The site on this bacterial mRNA interferase poses a mixed chemical problem. Aliphatic and aromatic side chains lie among acidic, basic and amide groups, spread over helices, strands and loops. A binder has to cover nonpolar surface while compensating the polar groups that it separates from water. Here a 90-residue minibinder is varied one mutant at a time, each made from the best design so far and compared with it. All structures and binding outcomes are computed predictions, and none has been measured.

Target sequence: MNIKRGDIYYADLSPVVGSEQGGVRPVLIIQNDIGNRYSPTVIAAAITSRSTKANLPTHIRLMANESGLAKDSVVLLEQIRTIDKRRLKERMGSLDLGEMGKVDEALSISFGLGVEHNSIT

Starting binder sequence: MSEDEEKEAYEREAKRLRESAKEDLNEDGNLVITFKKSEKQPVKIIIGKVEINGKEFKTGKEMFEAAKKDPKNKDDIKKFAVGLLLSLKS

In silico complex, binder last:
Amino acid sequence: MNIKRGDIYYADLSPVVGSEQGGVRPVLIIQNDIGNRYSPTVIAAAITSRSTKANLPTHIRLMANESGLAKDSVVLLEQIRTIDKRRLKERMGSLDLGEMGKVDEALSISFGLGVEHNSIT
Amino acid sequence: MSEDEEKEAYEREAKRLRESAKEDLNEDGNLVITFKKSEKQPVKIIIGKVEINGKEFKTGKEMFEAAKKDPKNKDDIKKFAVGLLLSLKS
Repeated sequence: MNIKRGDIYYADLSPVVGSEQGGVRPVLIIQNDIGNRYSPTVIAAAITSRSTKANLPTHIRLMANESGLAKDSVVLLEQIRTIDKRRLKERMGSLDLGEMGKVDEALSISFGLGVEHNSIT
Repeated sequence: MSEDEEKEAYEREAKRLRESAKEDLNEDGNLVITFKKSEKQPVKIIIGKVEINGKEFKTGKEMFEAAKKDPKNKDDIKKFAVGLLLSLKS
């Protein structure tokens, strides 16, 4: 399995207790590629097909025809998970450099590397 | 660089970061992990809601308390934080 940052995978997210989210769901790989090669786990962002009007700066819209996914979807960069590689199933596609640029900005907002800090100082 | 050298360098950096990691809670109830990445400035990551290997943590306070109760949770949380730090664009 050749997992790369920016790939979209379906993952088996069937945690046992406290979750009704059992089943295979799409995720965006955000882990660096050295980690993707050598770690038993990956770090990924949740993807949902539900439409939201929240328009958070941490949400990245994916069009169905461009993502490899059946439906228009949103990447939620504020919802990050670590996933065992054995839970990764099919690779559905990948984001291009422009889209990953937006992902990088959203991650900076989500995790306190300070978009405002970077821009103002 | 060979794959062996690349792997060893990655593991060495990850270990150094884990050993420097300090966890705190901020006023918003988010977990803050601080790293001494260089001699200049520490780097901070603010973590709210995450799932680590099937364990869901709905708040940073929940993560912080889990880390205090069980060294395994602390190790998992620090590994997550290091992996995240190394995956953010600088």

The first mutant is L86→I, in the binder's third helix, where the leucine only grazes target N32. The prediction makes L86→I a loser for binding the target. The isoleucine sits more closely against target N32, but binder K89 loses its contact with target D104. A β-branched side chain is less comfortable in a helix, and may displace the loop that follows it.

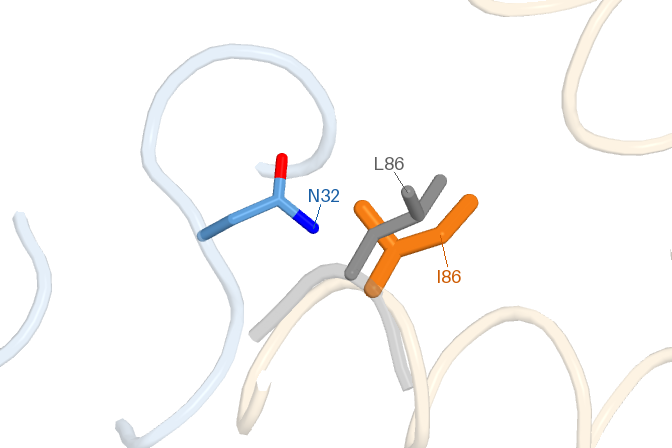
Binder L86→I beside target N32, with the old side chain in gray, the new one in orange and the target's residues in blue. The close-ups each come from a single predicted structure, whose polar contacts are dashed; a bond that most other predictions lack is treated as absent in the text.

E3→R + K7→E + L84→Y + K89→Q alters both ends of the binder. In the first helix, the E3 backbone hydrogen-bonds to target Y38, and K7 lies against the same ring. Binder L84 touches target F111, and binder K89 meets target D104. Compared with the best design so far, the set produces far looser predicted binding. The mutant cannot be placed reliably on the target, and the loss cannot be assigned to any one replacement.

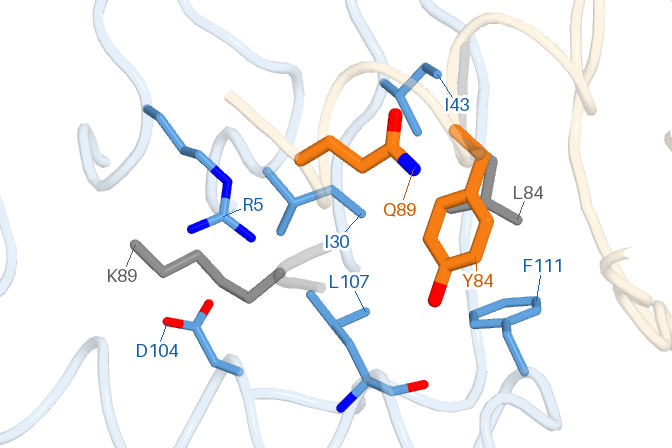
Binder L84→Y and K89→Q, laid onto the earlier design's pose, with target R5, I30, I43, D104, L107 and F111.

In K7→A + Y10→A + N53→S + L88→S, every side chain becomes smaller. Binder K7 rests on target Y38, and Y10 on target I34 and G35. The N53 backbone pairs with that of target T82, while L88 contacts target L107 and L113. With these replacements, affinity is expected to decrease sharply. No dependable binding arrangement emerges. Removing so much nonpolar surface is a plausible cause, although the individual effects are not separated.

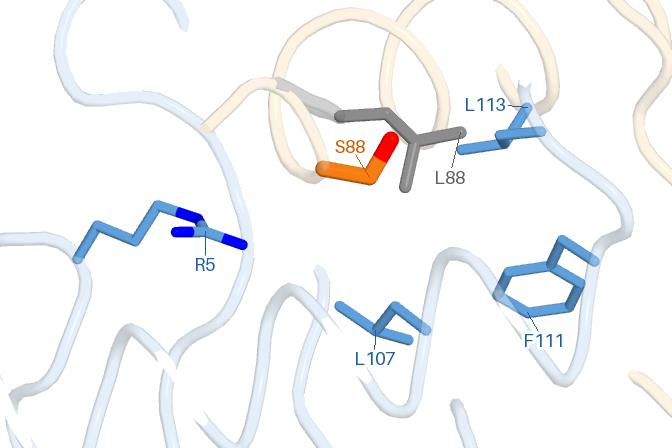
Binder L88→S with target R5, L107, F111 and L113.

The next mutant is E6→D + K49→A + L84→E + S87→F. Binder E6 forms a salt bridge with target R37, hydrogen-bonds to target Y38 and lies against target I34. K49 skims target E78 and I80, and L84 touches target F111. S87 nestles against target Q31 and N32, hydrogen-bonding to the latter and, through its backbone, to target R5. Introduced into the best design so far, the set produces a large loss in computed binding. The binder's position becomes uncertain. A charge beside an aromatic patch, or a bulky ring in a close polar niche, could each contribute.

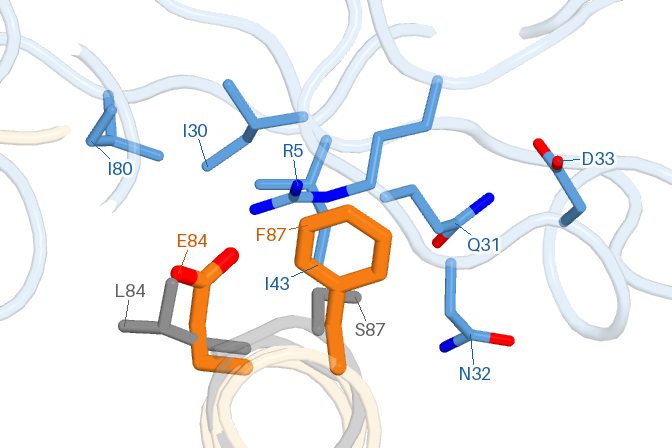
Binder S87→F and L84→E, laid onto the earlier design's pose, with target residues including R5, Q31, N32 and I43.

F80→L changes a residue of the binder's third helix whose ring covers target I80 and T82. Carrying F80→L, the modelled complex appears less stable than the best design so far. The leucine contacts target I43 instead. Elsewhere, binder Y10 gains a hydrogen bond to target N32 and binder K49 reaches target Q79, but these apparently do not make up for the broad contact of the ring.

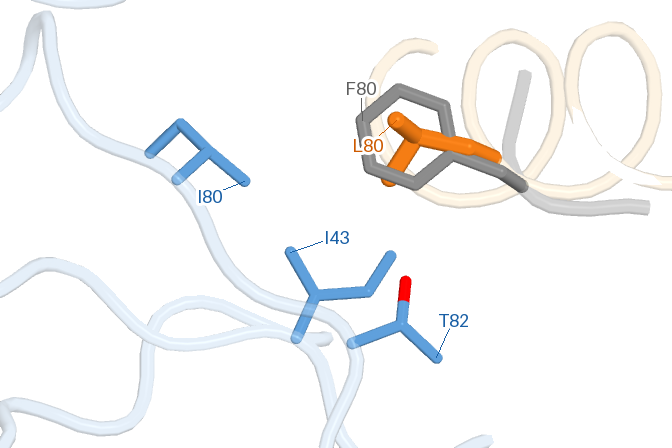
Binder F80→L with target I43, I80 and T82.

K89→L replaces the lysine in the binder's terminal loop that lies against target D104. The predicted binding verdict is much worsened. The leucine finds no lasting partner on the target, although binder Q41 now touches target V115. An acidic neighbor probably suits the lysine's positive charge much better than it suits a hydrocarbon.

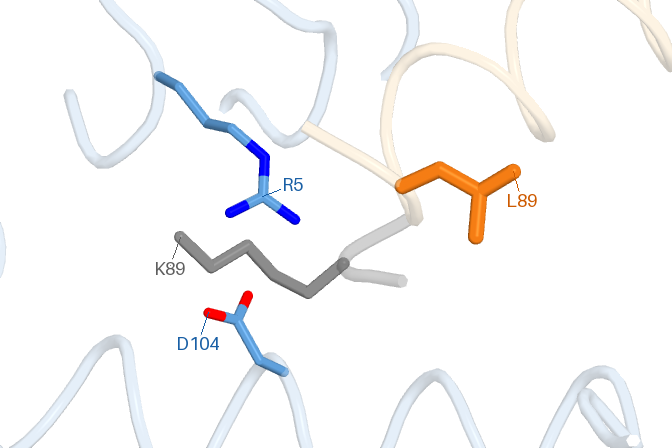
Binder K89→L with target R5 and D104.

K7→R + E13→L + E51→T + F80→H spans two helices and a strand. Binder K7 touches target Y38, E13 has no persistent contact, and F80 covers target I80 and T82. E51, in the fourth strand, pairs its backbone with those same target residues and forms a salt bridge with target R81. The calculation marks this mutant a heavy loser for binding, and gives no trustworthy geometry. A more polar ring at binder position 80 may be part of the cause, but the accompanying replacements leave that open.

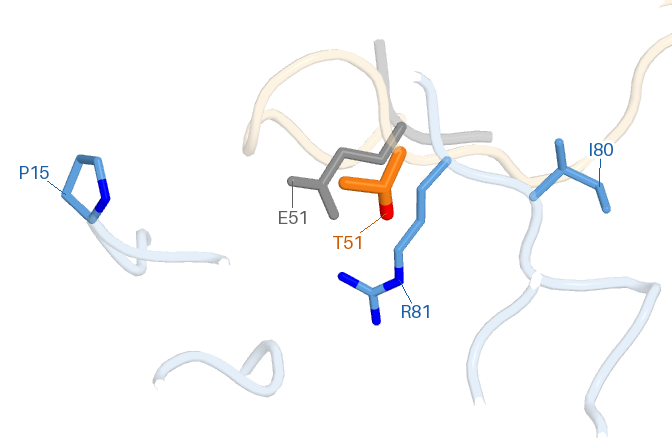
Binder E51→T with target P15, I80 and R81.

In E6→M + I45→R + L86→F + L88→V, the binder's E6 starts out engaged with target I34, R37 and Y38. I45, in the third strand, rests on target F111, L86 brushes target N32, and L88 meets target L107 and L113. Relative to the best design so far, the combination produces much looser modelled binding. Its contacts cannot be established. Losing the salt bridge to target R37 and bringing a charge up to target F111 are both possible reasons.

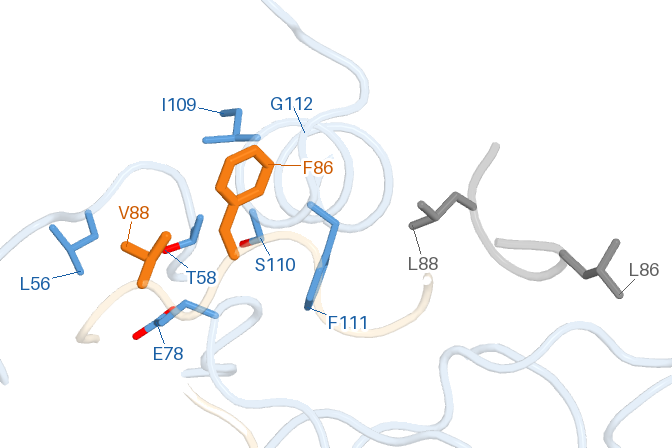
Binder L88→V and L86→F, laid onto the earlier design's pose, with target residues including I109, S110, F111 and G112.

E51→R reverses the charge of the binder residue that forms a salt bridge with target R81 and backbone hydrogen bonds with target I80 and T82. In the event of E51→R, affinity is predicted to fall steeply. The backbone bonds survive and the new arginine still lies along target R81, but the two positive charges are now close together. Repulsion in place of attraction is the likely explanation.

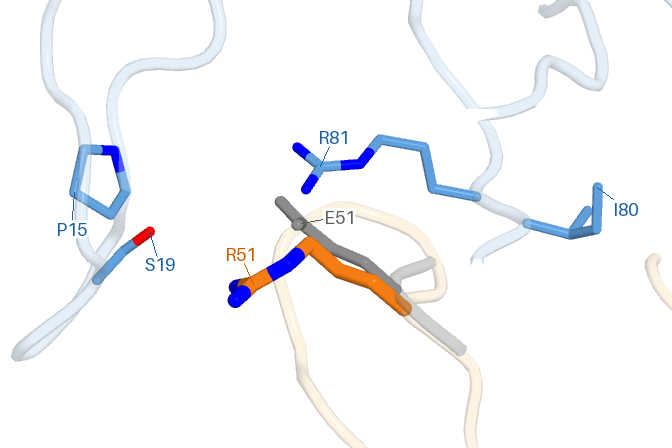
Binder E51→R with target P15, S19, I80 and R81.

K89→V returns to the binder lysine next to target D104. Introduced into the best design so far, still the starting sequence, it produces a large predicted loss in binding. The valine holds no stable contact, and the binder shifts on the target. Together with the leucine result, this suggests that aliphatic side chains are poorly matched to this charged spot.

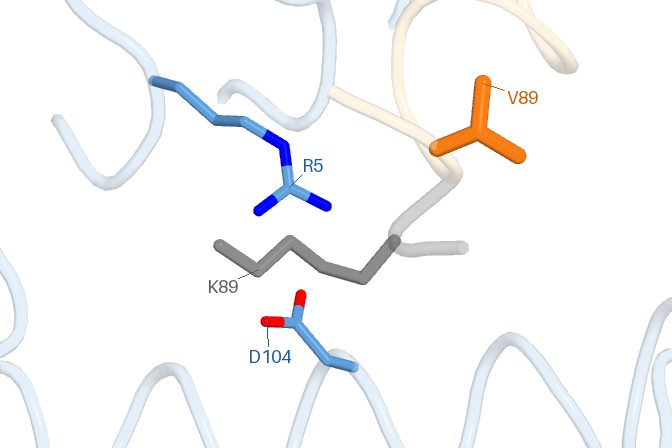
Binder K89→V with target R5 and D104.

K7→H + I46→S + E51→V + L84→I samples several parts of the interface. Binder K7 lies on target Y38, while I46 pairs its backbone with target F111 and touches target G112. E51 engages the target strand from I80 to T82, and L84 contacts target F111. Carrying these replacements, the computed complex appears more stable than the best design so far, and all four are carried forward.

The binder settles into a shifted position. H7 stays on target Y38, and I84 touches target I43 as well as F111. The S46 backbone pairs with target S110, while binder K44 takes over the backbone bond to target F111 and the contact with target G112. Binder V43 also reaches target F111. V51 keeps the backbone pairing and still lies against target R81, so the salt bridge is dispensable in this setting. The realigned strand and added nonpolar contact may explain the gain, but no single replacement can be credited.

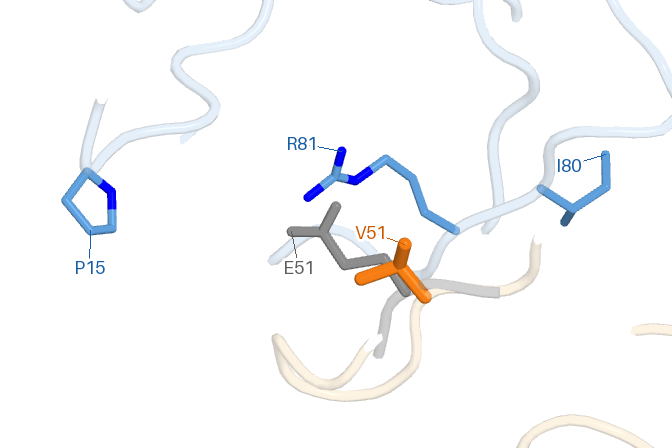
Binder E51→V with target P15, I80 and R81.

Y10→F removes the hydroxyl from a ring in the binder's first helix that rests on target I34 and G35. The verdict on modelled binding is worsened, so the tyrosine stays. The phenylalanine touches the same residues, and binder I47 gains a contact with target S110. These contacts do not explain the loss, although the comparison suggests that the hydroxyl has some value.

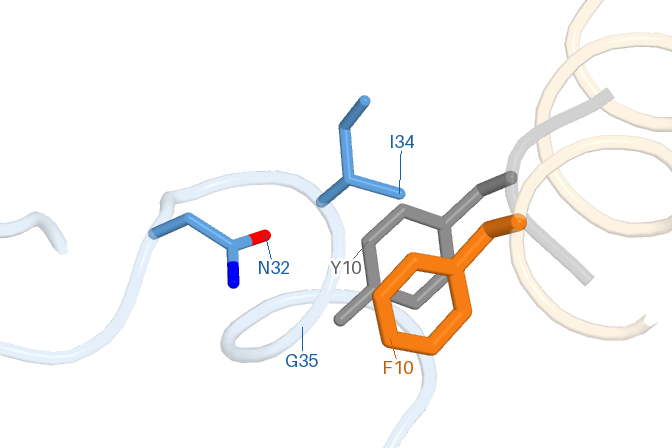
Binder Y10→F with target N32, I34 and G35.

E3→A shortens a residue near the binder's N-terminus whose backbone hydrogen-bonds to target Y38. By prediction, E3→A is about neutral for binding the target, and it is not kept. The alanine makes the same bond, which presumably needs no particular side chain. Binder S46 adds hydrogen bonds to the backbone of target I109 and S110, and binder I47 touches target I80, without evident benefit.

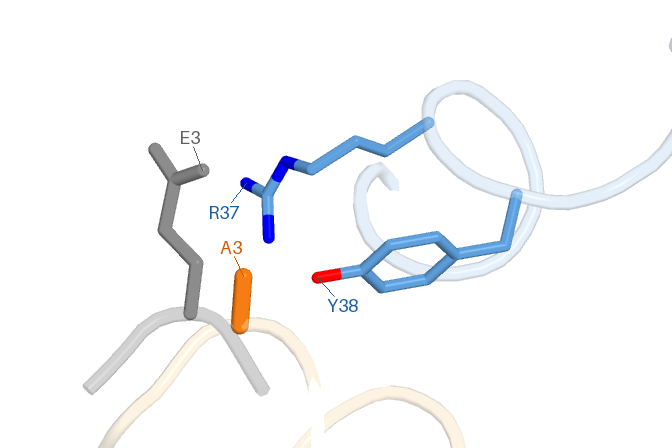
Binder E3→A with target R37 and Y38.

P42→T falls in the binder's third strand, where the proline makes only glancing contact with target F111 and L113. Compared with the best design so far, P42→T produces tighter predicted binding, and it is retained. The T42 backbone now pairs with target E116. On either side, binder K40 pairs with target N118 and binder K44 with target G114, giving up target F111 and G112. Binder V43 moves from target F111 to V115. Proline has no amide hydrogen and fits poorly into regular sheets, so its removal probably lets this strand run alongside the target's C-terminal strand. Threonine's preference for extended conformations may also help.

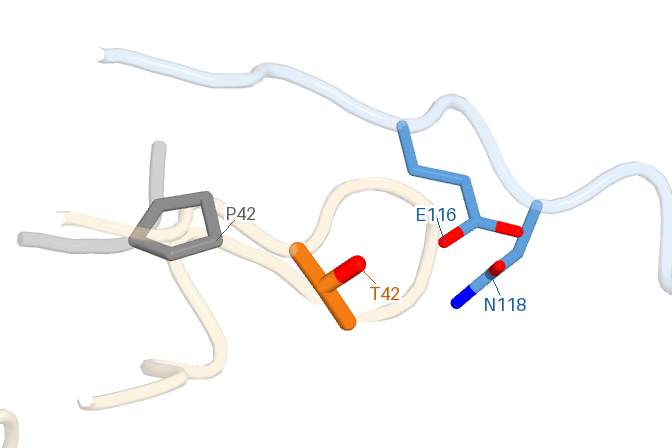
Binder P42→T with target E116 and N118, the old binder laid onto the new pose.

The next mutant is K40→G + V43→I + E56→H + K89→R. Binder K40 has its backbone bond to target N118, and V43 lies on target V115. E56, in the fifth strand, touches target V17 and sits near the like charge of target E20. K89 by now only skirts target R5, D104, S108 and L113. With this set, computed affinity decreases, and none of it is kept. H56 stays on target V17 and hydrogen-bonds to target E20, and binder F80 gains target F111. However, G40 loses its hold, and I43 and R89 merely brush target L113. A loosened strand pairing may outweigh the relief of charge repulsion.

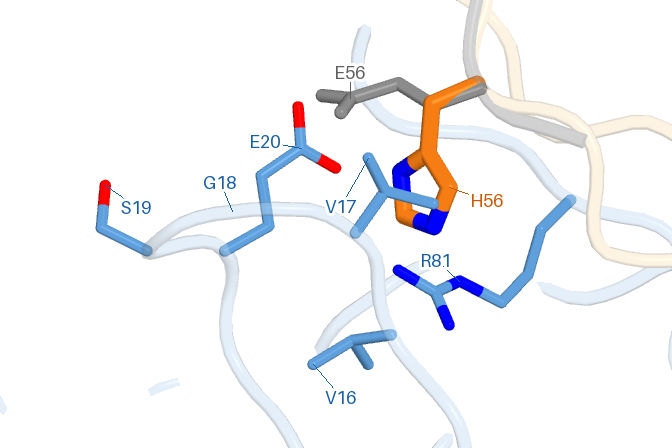
Binder E56→H with target V16, V17, G18, S19, E20 and R81.

K89→H changes only the binder lysine that lies loosely among target R5, D104, S108 and L113. Introduced into the best design so far, it produces essentially no net change in predicted binding, and the lysine remains. The histidine rests against target D104 and hydrogen-bonds to it. This fits a preference for polar groups here, though leucine and valine are assessed in an earlier design.

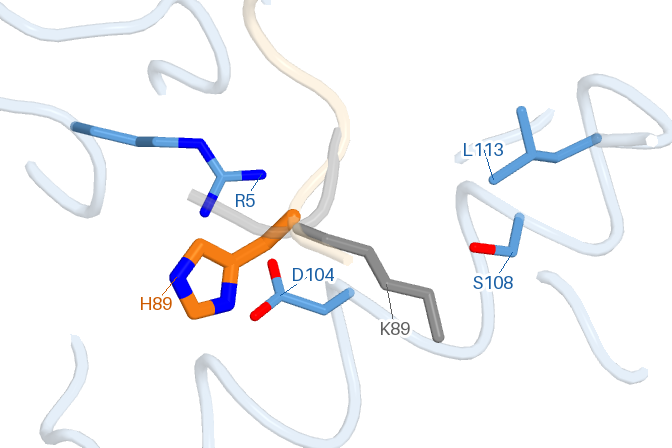
Binder K89→H with target R5, D104, S108 and L113.

E6→W + Y10→F + V50→I + V51→Y alters the binder's first helix and fourth strand. E6 engages target I34, R37 and Y38. Y10 lies on target I34 and G35 and, in this design, hydrogen-bonds to target N32. V50 grazes target I80, while V51 pairs with target I80 and T82 and touches target R81. Carrying the set, the modelled complex appears far less stable than the best design so far. No well-defined placement is found. Lost polar bonds and crowding by the larger rings are plausible causes that this mutant cannot distinguish.

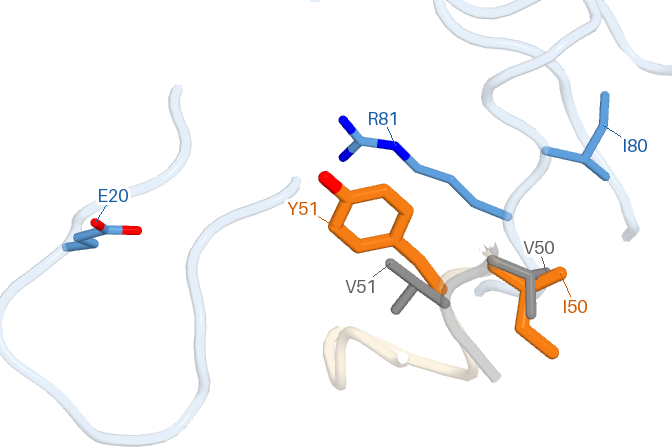
Binder V51→Y and V50→I with target E20, I80 and R81.

The best design overall carries K7→H + P42→T + I46→S + E51→V + L84→I. It is predicted to bind far better than the starting design, and its interface is modelled with confidence.

Final binder sequence: MSEDEEHEAYEREAKRLRESAKEDLNEDGNLVITFKKSEKQTVKISIGKVVINGKEFKTGKEMFEAAKKDPKNKDDIKKFAVGILLSLKS

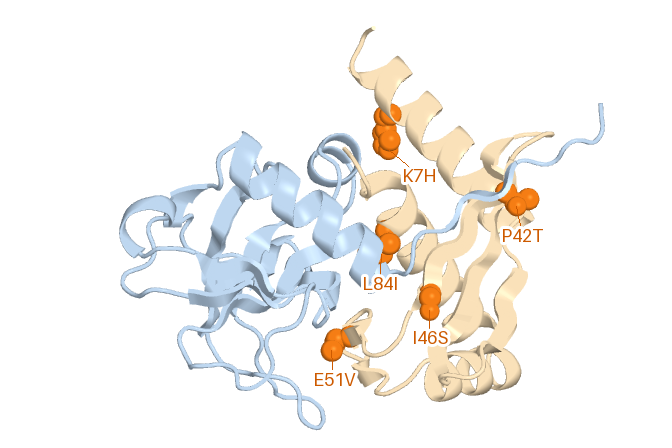
The whole final complex, with the target in pale blue, the binder in pale orange and the side chains that differ from the start as orange spheres.

Against this target, the predictions favor a binder that offers strand backbone for pairing. Binder positions 40 to 46 run along the target from N118 back to F111, and position 42 does better with strand-forming threonine than with proline, the only gain traced to a single replacement. Binder position 51 pairs with target I80 and T82 and accommodates glutamate or, alongside the other retained replacements, valine.

Around this pairing, the favored design has nonpolar side chains at binder positions 45, 47, 84 and 88 surrounding target F111, and phenylalanine at 80 over target I80 and T82. Its polar anchors are glutamate at 6 for target R37 and Y38, and tyrosine at 10 and a small serine at 87 for target N32. Lysine or histidine suits binder position 89, near target D104. Support for positions 6, 45, 84, 87 and 88 comes only from contacts and combined replacements, and for 47 from contacts alone.

In the binder, the predictions disfavor arginine at 51 beside target R81, aliphatic residues at 89, leucine at 80, isoleucine at 86 and loss of the hydroxyl at 10. More tentatively, they argue against placing charges on the nonpolar patch around target F111 or bulky rings at binder positions 6 and 87.